How does a small helical protein hold on to a surface that is partly greasy and partly polar? The site on our target, a starfish (Asteroidea) phospholipase A2, mixes aliphatic and aromatic side chains with hydroxyls, charges and stretches of loop backbone. Covering hydrocarbon is generally favorable, but a polar group stripped of its water needs a new partner. Our binder is a 63-residue minibinder with two helices.

The target sequence: MKIFLLLVAVTLVSGKQIGTSNILQFNSMNACSVGISYSQAISDYLGYGCYCGFGGSGTPVDETDKCCETHDNCYKAATSNGCSMIDRYTIEYDYQTITGSDGKCQITCKAQADYDANDQDAQCKAFMCNCDREGAECFAKKRPTFNPKYIGWSNLFCWW

The starting binder: NEELKKKLKKEYLEKIKYVRKEYLELKEESKGKDSEKIDELYELALAIINRNYRISLKRVEKQ

Computed backbone of the complex, before any changes:
């Protein structure tokens, strides 16, 4: 029972044990790239503005939100890049994060050619990893625009 | 105001309906594969939608 395990382990928005799907891998990239905790990345970016999180509509509220619009569009292209509909949410790709001597997080996605030749999902894995890497790098670059007032922003306020 | 609260409730219910629809489709298509992962993602999505609704309500009530 996942709910009971979460009550013990994590005080996050969800209180859930963190899995290894690409959505949760993306959150790990965001945490490293921006330099914040895993739980803070969930709190900051899942439900931010008009495009960060579930759904997306209207005008992005700032440059941070534009990162999410771009990321959403990358995900829409997944089915043209070797992914099934379910893969967009469940694929587990290979990637590495390394904090260099300068304290900066480097995200490296495994290239399609480096996957096992028998891995039928290699194209999808590489594609989804790059979508997430670009999103995480965008969040880091645009972090100065981040405003907590846009956490939990209603789509009602996205049509101005 | 009360009209805005009604719109926020409608938005919330539509997001819940959407996520439930996606969840059921994923469970059917997976045929048992990744079932635990799909359940975890669903519970996370619900938690985020609930939190965001509460934040939006507080914003309206402070106006």
């Amino acid at each position: 029972m996942k709910i009971f395990l979460l009550l013990v382990a994590v005080t996050l928005v969800s209180g859930k044990q963190i899995g290894t799907s690409n959505i949760l891998q993306f959150n790990s990239m965001n945490a490293c790239s921006v330099g914040i905790s895993y739980s803070q990345a969930i709190s900051d970016y899942l439900g931010y503005g008009c495009y960060c999180g579930f759904g997306g509509s209207g005008t992005p509220v700032d440059e941070t939100d534009k990162c999410c619009e771009t990321h959403d569009n990358c995900y829409k292209a997944a089915t043209s890049n070797g992914c099934s509909m379910i893969d967009r949410y469940t694929i587990e790709y290979d990637y590495q994060t390394i904090t260099g001597s300068d304290g900066k997080c480097q995200i490296t996605c495994k290239a399609q050619a480096d996957y096992d030749a028998n891995d039928q999902d290699a194209q999808c894995k590489a594609f989804m990893c790059n979508c997430d890497r670009e999103g995480a790098e965008c969040f880091a670059k645009k972090r100065p625009t981040f405003n907590p007032k846009y956490i939990g922003w209603s789509n009602l306020f996205c049509w101005w | 105001n009360e009209e805005l609260k009604k719109k926020l409730k409608k938005e919330y219910l539509e997001k819940i309906k959407y996520v439930r629809k996606e969840y059921l489709e994923l469970k059917e298509e997976s045929k048992g594969k990744d079932s635990e992962k799909i359940d975890e993602l669903y519970e996370l999505a619900l938690a985020i939608i609930n939190r965001n609704y509460r934040i939006s309500l507080k914003r309206v009530e402070k106006q």

Every structure and outcome here reflects how a prediction model sees the interface, and none is a laboratory measurement. At each step, a script makes one or two substitutions in the parent, meaning the best design so far, and the variant is compared with that parent.

What happens with Lys37Glu/Ile55Phe, a charge reversal and a new ring in the binder's second helix?

Result: The pair scores below the parent and is dropped. Binder Lys37 lies against target Ser21 and Thr90, hydrogen bonds to the Thr90 backbone and forms a salt bridge with target Glu92, while binder Ile55 rests on target Gly152. The variant cannot be placed reliably, so its contacts are unknown. Repulsion between the new glutamate and the target's Glu92 is plausible, but the phenylalanine may also contribute.

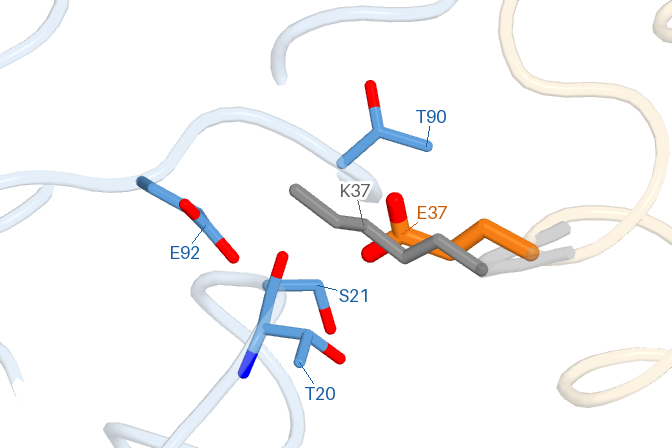
Lys37Glu is shown with the old side chain in gray, the new one in orange, and target Thr20, Ser21, Thr90 and Glu92 in blue. In every panel, a dashed line is a polar contact in that particular model; the discussion ignores those that don't recur across predictions.

How does the first helix take Leu8Trp/Ser30Val?

Result: Binding is predicted to weaken greatly, and the parent stays. Binder Leu8 contacts target Leu156, whereas binder Ser30 only grazes target Ile86. A bulky indole may fit poorly, and valine is a mediocre helix former, but there is no dependable model of this complex to test either idea.

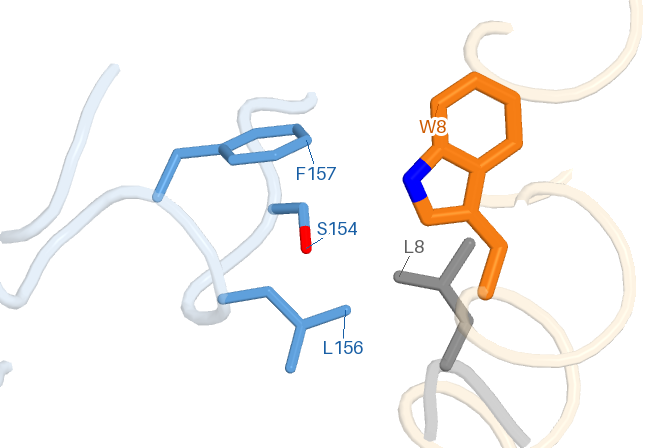
Leu8Trp is shown with target Ser154, Leu156 and Phe157.

What about Leu8Val/Glu11Trp, which shrinks one side chain and enlarges another a turn away?

Result: This variant is expected to reduce affinity and is set aside. In the parent, binder Leu8 meets target Leu156, and binder Glu11 hydrogen bonds to target Ser154 and the Asn155 backbone. Valine has less reach and tryptophan cannot mimic a carboxylate, though the new arrangement is too uncertain to assign a cause.

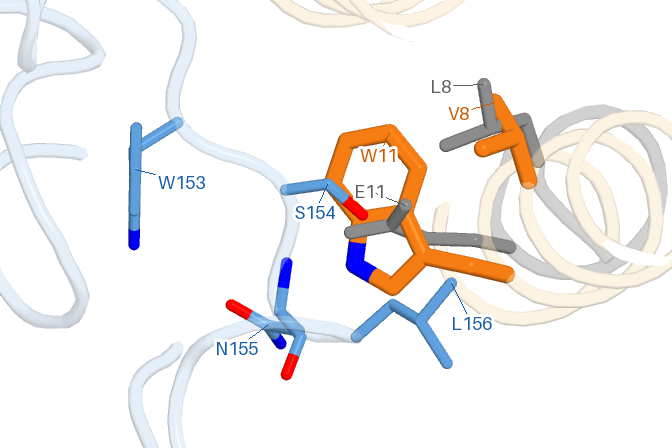
Leu8Val/Glu11Trp appears beside target Trp153, Ser154, Asn155 and Leu156.

What follows when Leu4Lys/Leu26Gln makes two first-helix positions polar?

Result: The design scores far below the parent and is discarded. The leucines at binder positions 4 and 26 cover target Phe157 and Ile86, respectively. Losing hydrophobic cover is a reasonable explanation, but no trustworthy placement emerges for the variant, and the two effects cannot be separated.

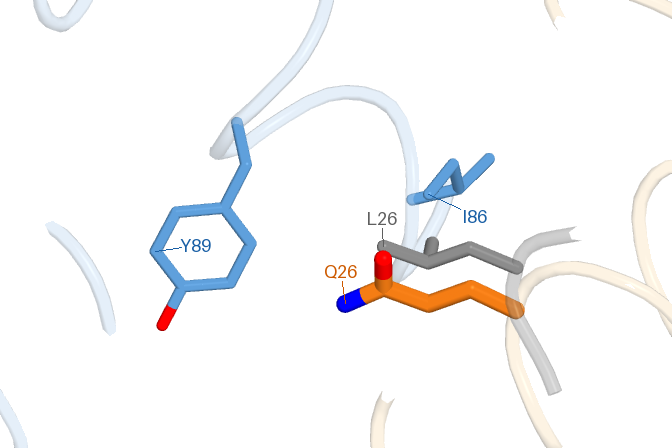
Leu26Gln is drawn with target Ile86 and Tyr89.

Back in the second helix, what does Glu40Gly/Lys58Glu do?

Result: It is predicted to strengthen binding and becomes the parent. Neither original residue holds a consistent contact with the target. Binder Gly40 now brushes target Gln17 and Ile18, and binder Glu58 remains unengaged. Removing a side chain may make room for the target, but these faint contacts do not really explain the gain.

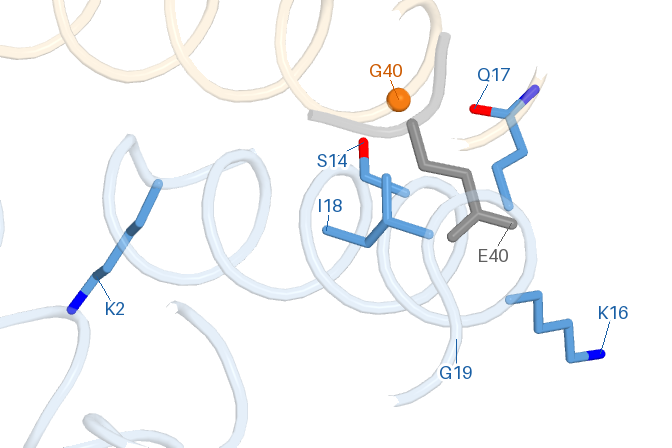
Glu40Gly is shown with target residues including Lys16, Gln17, Ile18 and Gly19.

Suppose position 58 changes again, through Glu58Trp alone?

Result: The variant scores about level with the parent, so Glu58 stays. Tryptophan finds no lasting partner, just as glutamate finds none, although binder Leu44 picks up a contact with target Thr11. A large hydrophobic group seems to offer little where it has nothing to cover.

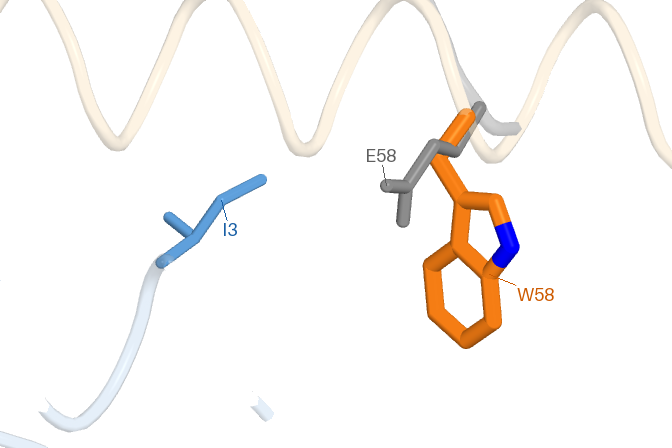
Glu58Trp is drawn with target Ile3.

How does Leu8Phe/Ala45Lys fare, with one substitution in each helix?

Result: The pair is expected to enhance affinity, and both are carried forward. Where leucine reaches only target Leu156, binder Phe8 spans Ser154, Leu156 and Phe157. Binder Lys45 keeps alanine's contact with target Phe54, presumably through its methylene groups, and binder Leu41 and Leu44 join it on that ring. In exchange, binder Leu4 leaves target Phe157, and binder Ser56 loses its hydrogen bond to target Gly152. Broader packing may account for the gain, but neither substitution can claim it alone.

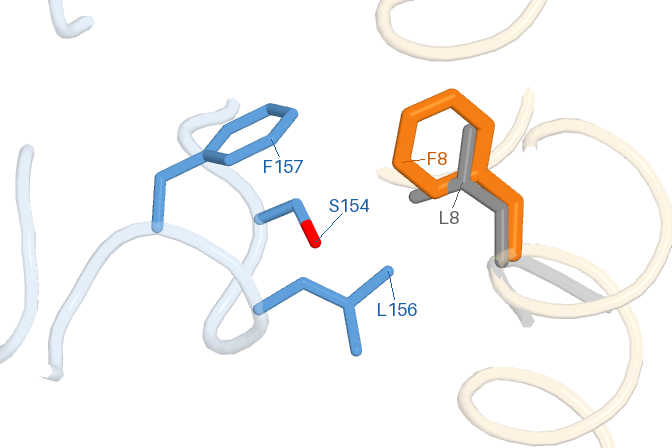
Leu8Phe appears with target Ser154, Leu156 and Phe157.

What does a longer polar side chain, Ser56Gln, do late in the second helix?

Result: This step scores above the parent and replaces it. Serine by now only skims target Gly152 and Ser154, whereas glutamine hydrogen bonds to the Gly152 backbone and lies against Ser154. Elsewhere, binder Lys7 meets target Leu156, binder Glu11 packs against target Asn155, and binder Arg59 adds a hydrogen bond to the backbone of target Pro148. Here a single substitution earns the credit, probably because its amide spans a gap that serine cannot.

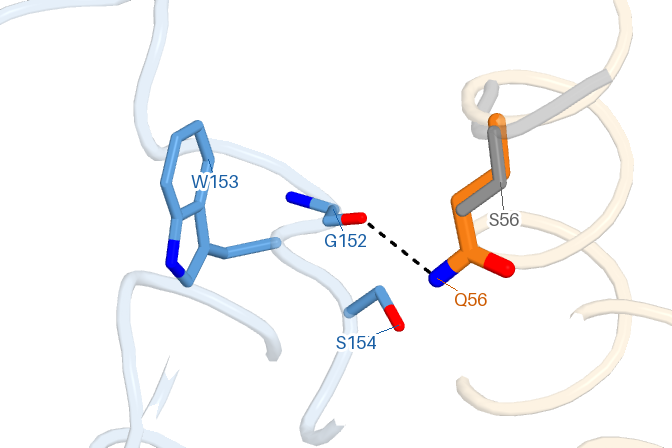
Ser56Gln is shown beside target Gly152, Trp153 and Ser154.

What if Arg51Lys/Arg59Lys exchanges one kind of positive side chain for another in that helix?

Result: The exchange is predicted to weaken binding, and the arginines stay. Binder Lys51 preserves the hydrogen bonds to the backbone of target Ser43 and Leu46 and the contact with Ile3, but loses Leu7. Binder Lys59 still bonds to the backbone of target Lys149 and Ile151, yet gives up the Pro148 bond and the packing against Lys149. Since charge is conserved, arginine's reach and broad guanidinium group probably matter at one or both positions.

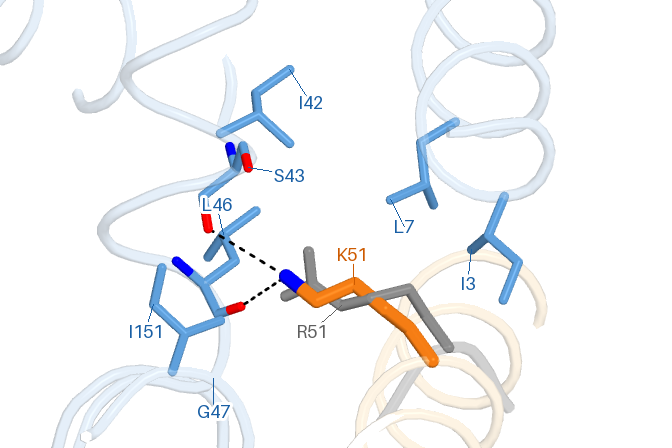
Arg51Lys is drawn with target residues including Ile3, Leu7, Ser43 and Leu46.

Does removing a charge early in the first helix, with Lys7Met, change anything?

Result: Predicted affinity is essentially unchanged, and the parent is kept. Either side chain lies against target Leu156, suggesting that this contact needs only a stretch of nonpolar chain. Binder Ile55 loses touch with target Gly152 at no evident cost.

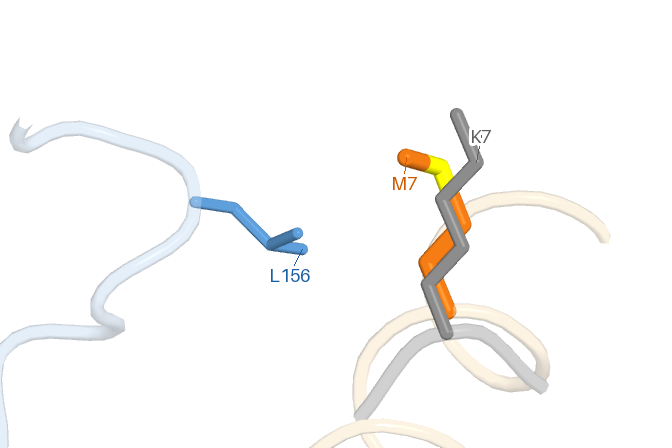
Lys7Met is shown with target Leu156.

Where does Arg51Gln/Arg59Val, a neutral pair in the second helix, leave the design?

Result: It scores far below the parent and is not kept. Binder Gln51 still touches target Ile3 and Leu7, but bonds to the Ile3 backbone in place of Ser43 and Leu46. Binder Val59 has no stable contact with the target, and binder Arg54 slips off target Ile3. The lost backbone hydrogen bonds are a likely cause, consistent with the milder setback from lysines, which retain most of them.

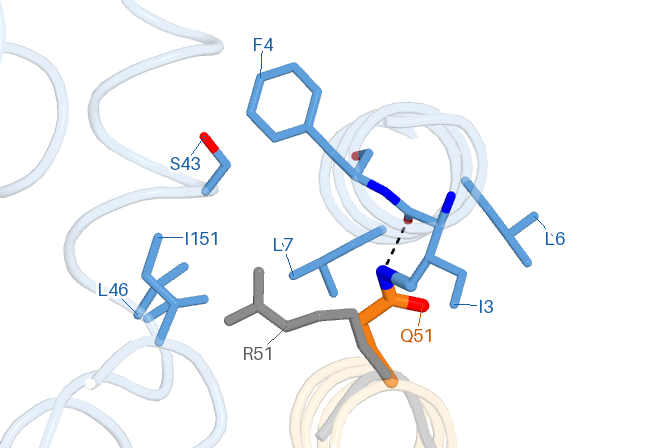
Arg51Gln appears with target residues including Ile3, Leu7, Ser43 and Leu46.

What comes of Phe8Trp/Lys15Leu in the first helix?

Result: Affinity is expected to fall sharply, so the parent stands. Tryptophan touches the same target residues as phenylalanine, while binder Leu15 loses lysine's slight contact with target Asn155. Binder Glu11 stops packing against Asn155, binder Lys37 trades target Ile18 for Thr20, and binder Ala47 leaves target Val10. These scattered shifts could mean that the larger ring displaces the binder. Both Trp8 variants fare very poorly, though each carries a second substitution.

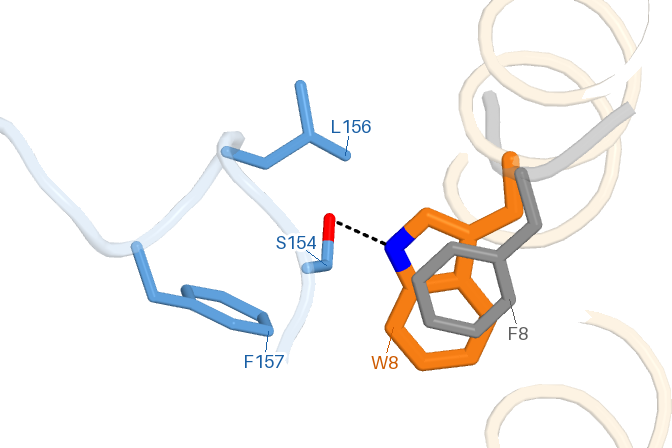
Phe8Trp is drawn beside target Ser154, Leu156 and Phe157.

And Phe8Leu/Asn52Asp, which restores the original leucine and adds an acid to the second helix?

Result: The two designs score about the same, and the parent remains. Binder Leu8 reaches only target Leu156, while binder Asp52 sits on target Gly152 as asparagine does. The binder also loses packing from Glu11 to target Asn155 and from Ile55 to target Gly152, plus the Arg59 bond to target Pro148. The contacts do not explain the tie: perhaps aspartate compensates, or perhaps phenylalanine matters less than its footprint suggests.

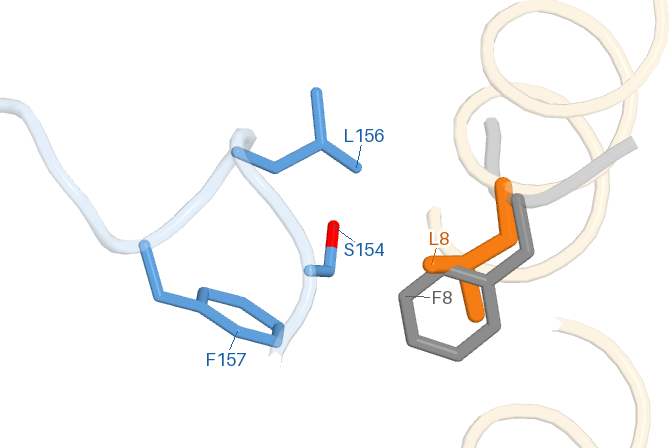
Phe8Leu is shown with target Ser154, Leu156 and Phe157.

What is the effect of a valine in each helix, Glu11Val/Ile38Val?

Result: Little change in binding is predicted, and neither is adopted. Binder Val11 gives up glutamate's hydrogen bonds to target Ser154 and Asn155 and leans on Leu156 instead. Binder Val38 keeps isoleucine's contact with target Ile86, which binder Asp34 now also touches. New packing may offset the lost polar interactions.

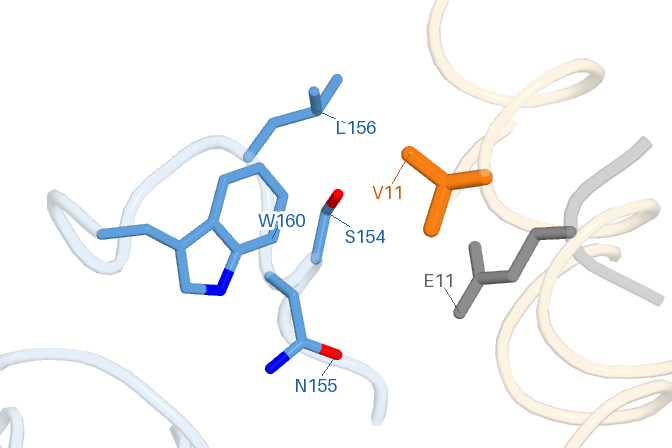
Glu11Val appears with target Ser154, Asn155, Leu156 and Trp160.

How does the far end of the second helix respond to Gln56Ile/Arg59Gln?

Result: This pair is predicted to weaken binding markedly and is dropped. Binder Ile56 touches target Ser154, but its side chain cannot hydrogen bond to Gly152. Binder Gln59 loses arginine's hold on target Pro148, Lys149 and Ile151. Binder Leu44 gains target Leu7, while the binder's Glu11, Lys37 and Ala47 shed packing contacts. Once again, a large loss accompanies the release of this stretch of target backbone, suggesting that it serves as an anchor.

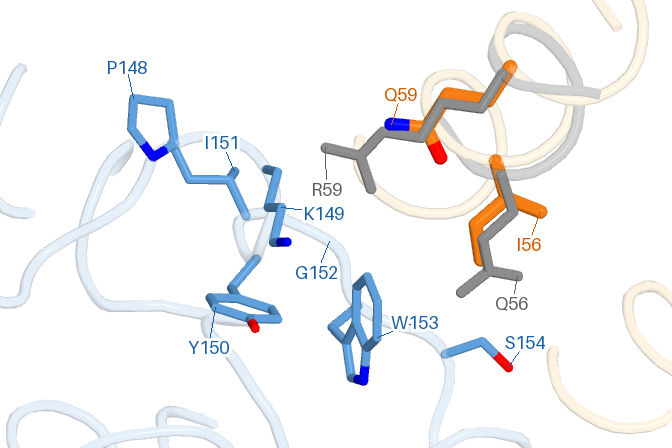
Gln56Ile/Arg59Gln is drawn with the target segment from Pro148 to Ser154.

What do we get from Lys7Met/Lys21Glu, which makes the first helix more negative?

Result: The variant scores on a par with the parent, which is retained. Binder Met7 again takes over lysine's contact with target Leu156, and binder Ile55 again leaves target Gly152. Binder position 21 has no regular partner with either charge, which may explain its tolerance.

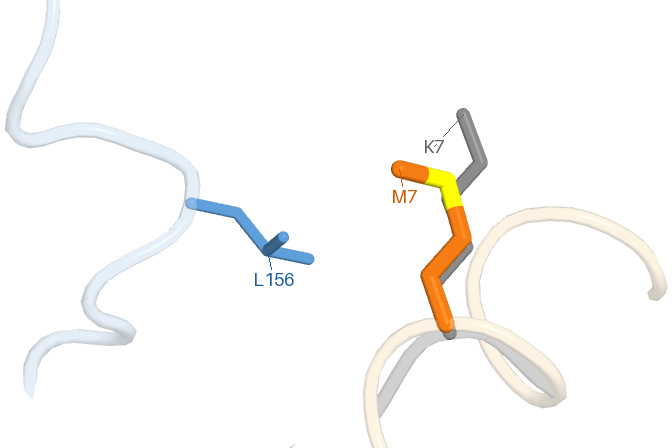
Lys7Met appears beside target Leu156.

What happens when Glu29Met/Asn52Asp removes an acid from the first helix and adds one to the second?

Result: Together they are expected to enhance affinity, giving a new parent. Unlike the unengaged glutamate, binder Met29 lightly touches target Met85 and Ile86. Binder Asp52 stays on target Gly152, though binder Ile55 leaves it. Binder Glu22 and Leu26 now pack against target Tyr89, and Glu22 also hydrogen bonds to it. The first helix may be settling more snugly against this patch, but neither substitution is tested alone.

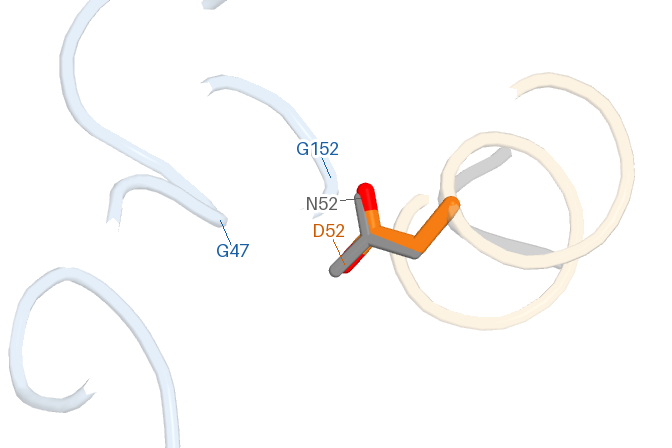
Asn52Asp is shown with target Gly47 and Gly152.

What does Lys62Ala do, next to the binder's C terminus?

Result: Modelled binding is about the same, so lysine stays. Neither side chain makes a persistent contact with the target, and trimming this one apparently takes nothing from the interface.

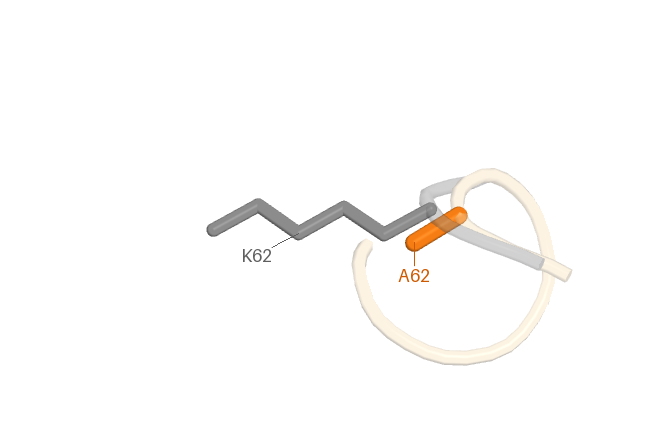
Lys62Ala is shown alone, with no target residue near enough to draw.

The best design overall therefore carries Leu8Phe/Glu29Met/Glu40Gly/Ala45Lys/Asn52Asp/Ser56Gln/Lys58Glu. It scores far above the starting binder, and its interface is predicted with confidence.

Its sequence: NEELKKKFKKEYLEKIKYVRKEYLELKEMSKGKDSEKIDGLYELKLAIINRDYRIQLERVEKQ

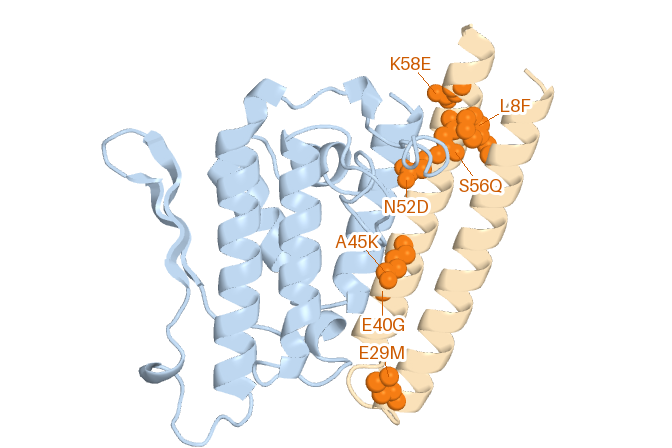
The whole final complex shows the target in pale blue and the binder in pale orange, with side chains that differ from the start as orange spheres.

So what does this target want from a binder? The predictions favor long hydrogen bond donors in the second helix that reach the target's backbone: Arg51 for target Ser43 and Leu46, Gln56 for target Gly152, and Arg59 for target Pro148, Lys149 and Ile151. The evidence is cleanest for Gln56, since the arginines change only in paired substitutions.

The favored design also covers the hydrophobic patches. Binder Leu44, Lys45 and Ile48 offer hydrocarbon to target Phe54, binder Leu26 and Leu41 meet target Tyr89 alongside the hydrogen bond from Glu22, and binder Phe8 lies across target Leu156 and Phe157, although leucine serves about as well there when paired with Asp52. Binder Lys37 supplies a positive partner for target Glu92. The binder's Gly40 and Met29 belong to favorable pairs, with their own shares unresolved, while positions 7, 21, 58 and 62 look tolerant, as do 11 and 38 toward valine.

With the caution that paired substitutions share the blame, the predictions argue against tryptophan at binder position 8, an acid at 37, making both Leu4 and Leu26 polar, and shortening or neutralizing the arginines that hold the target's backbone.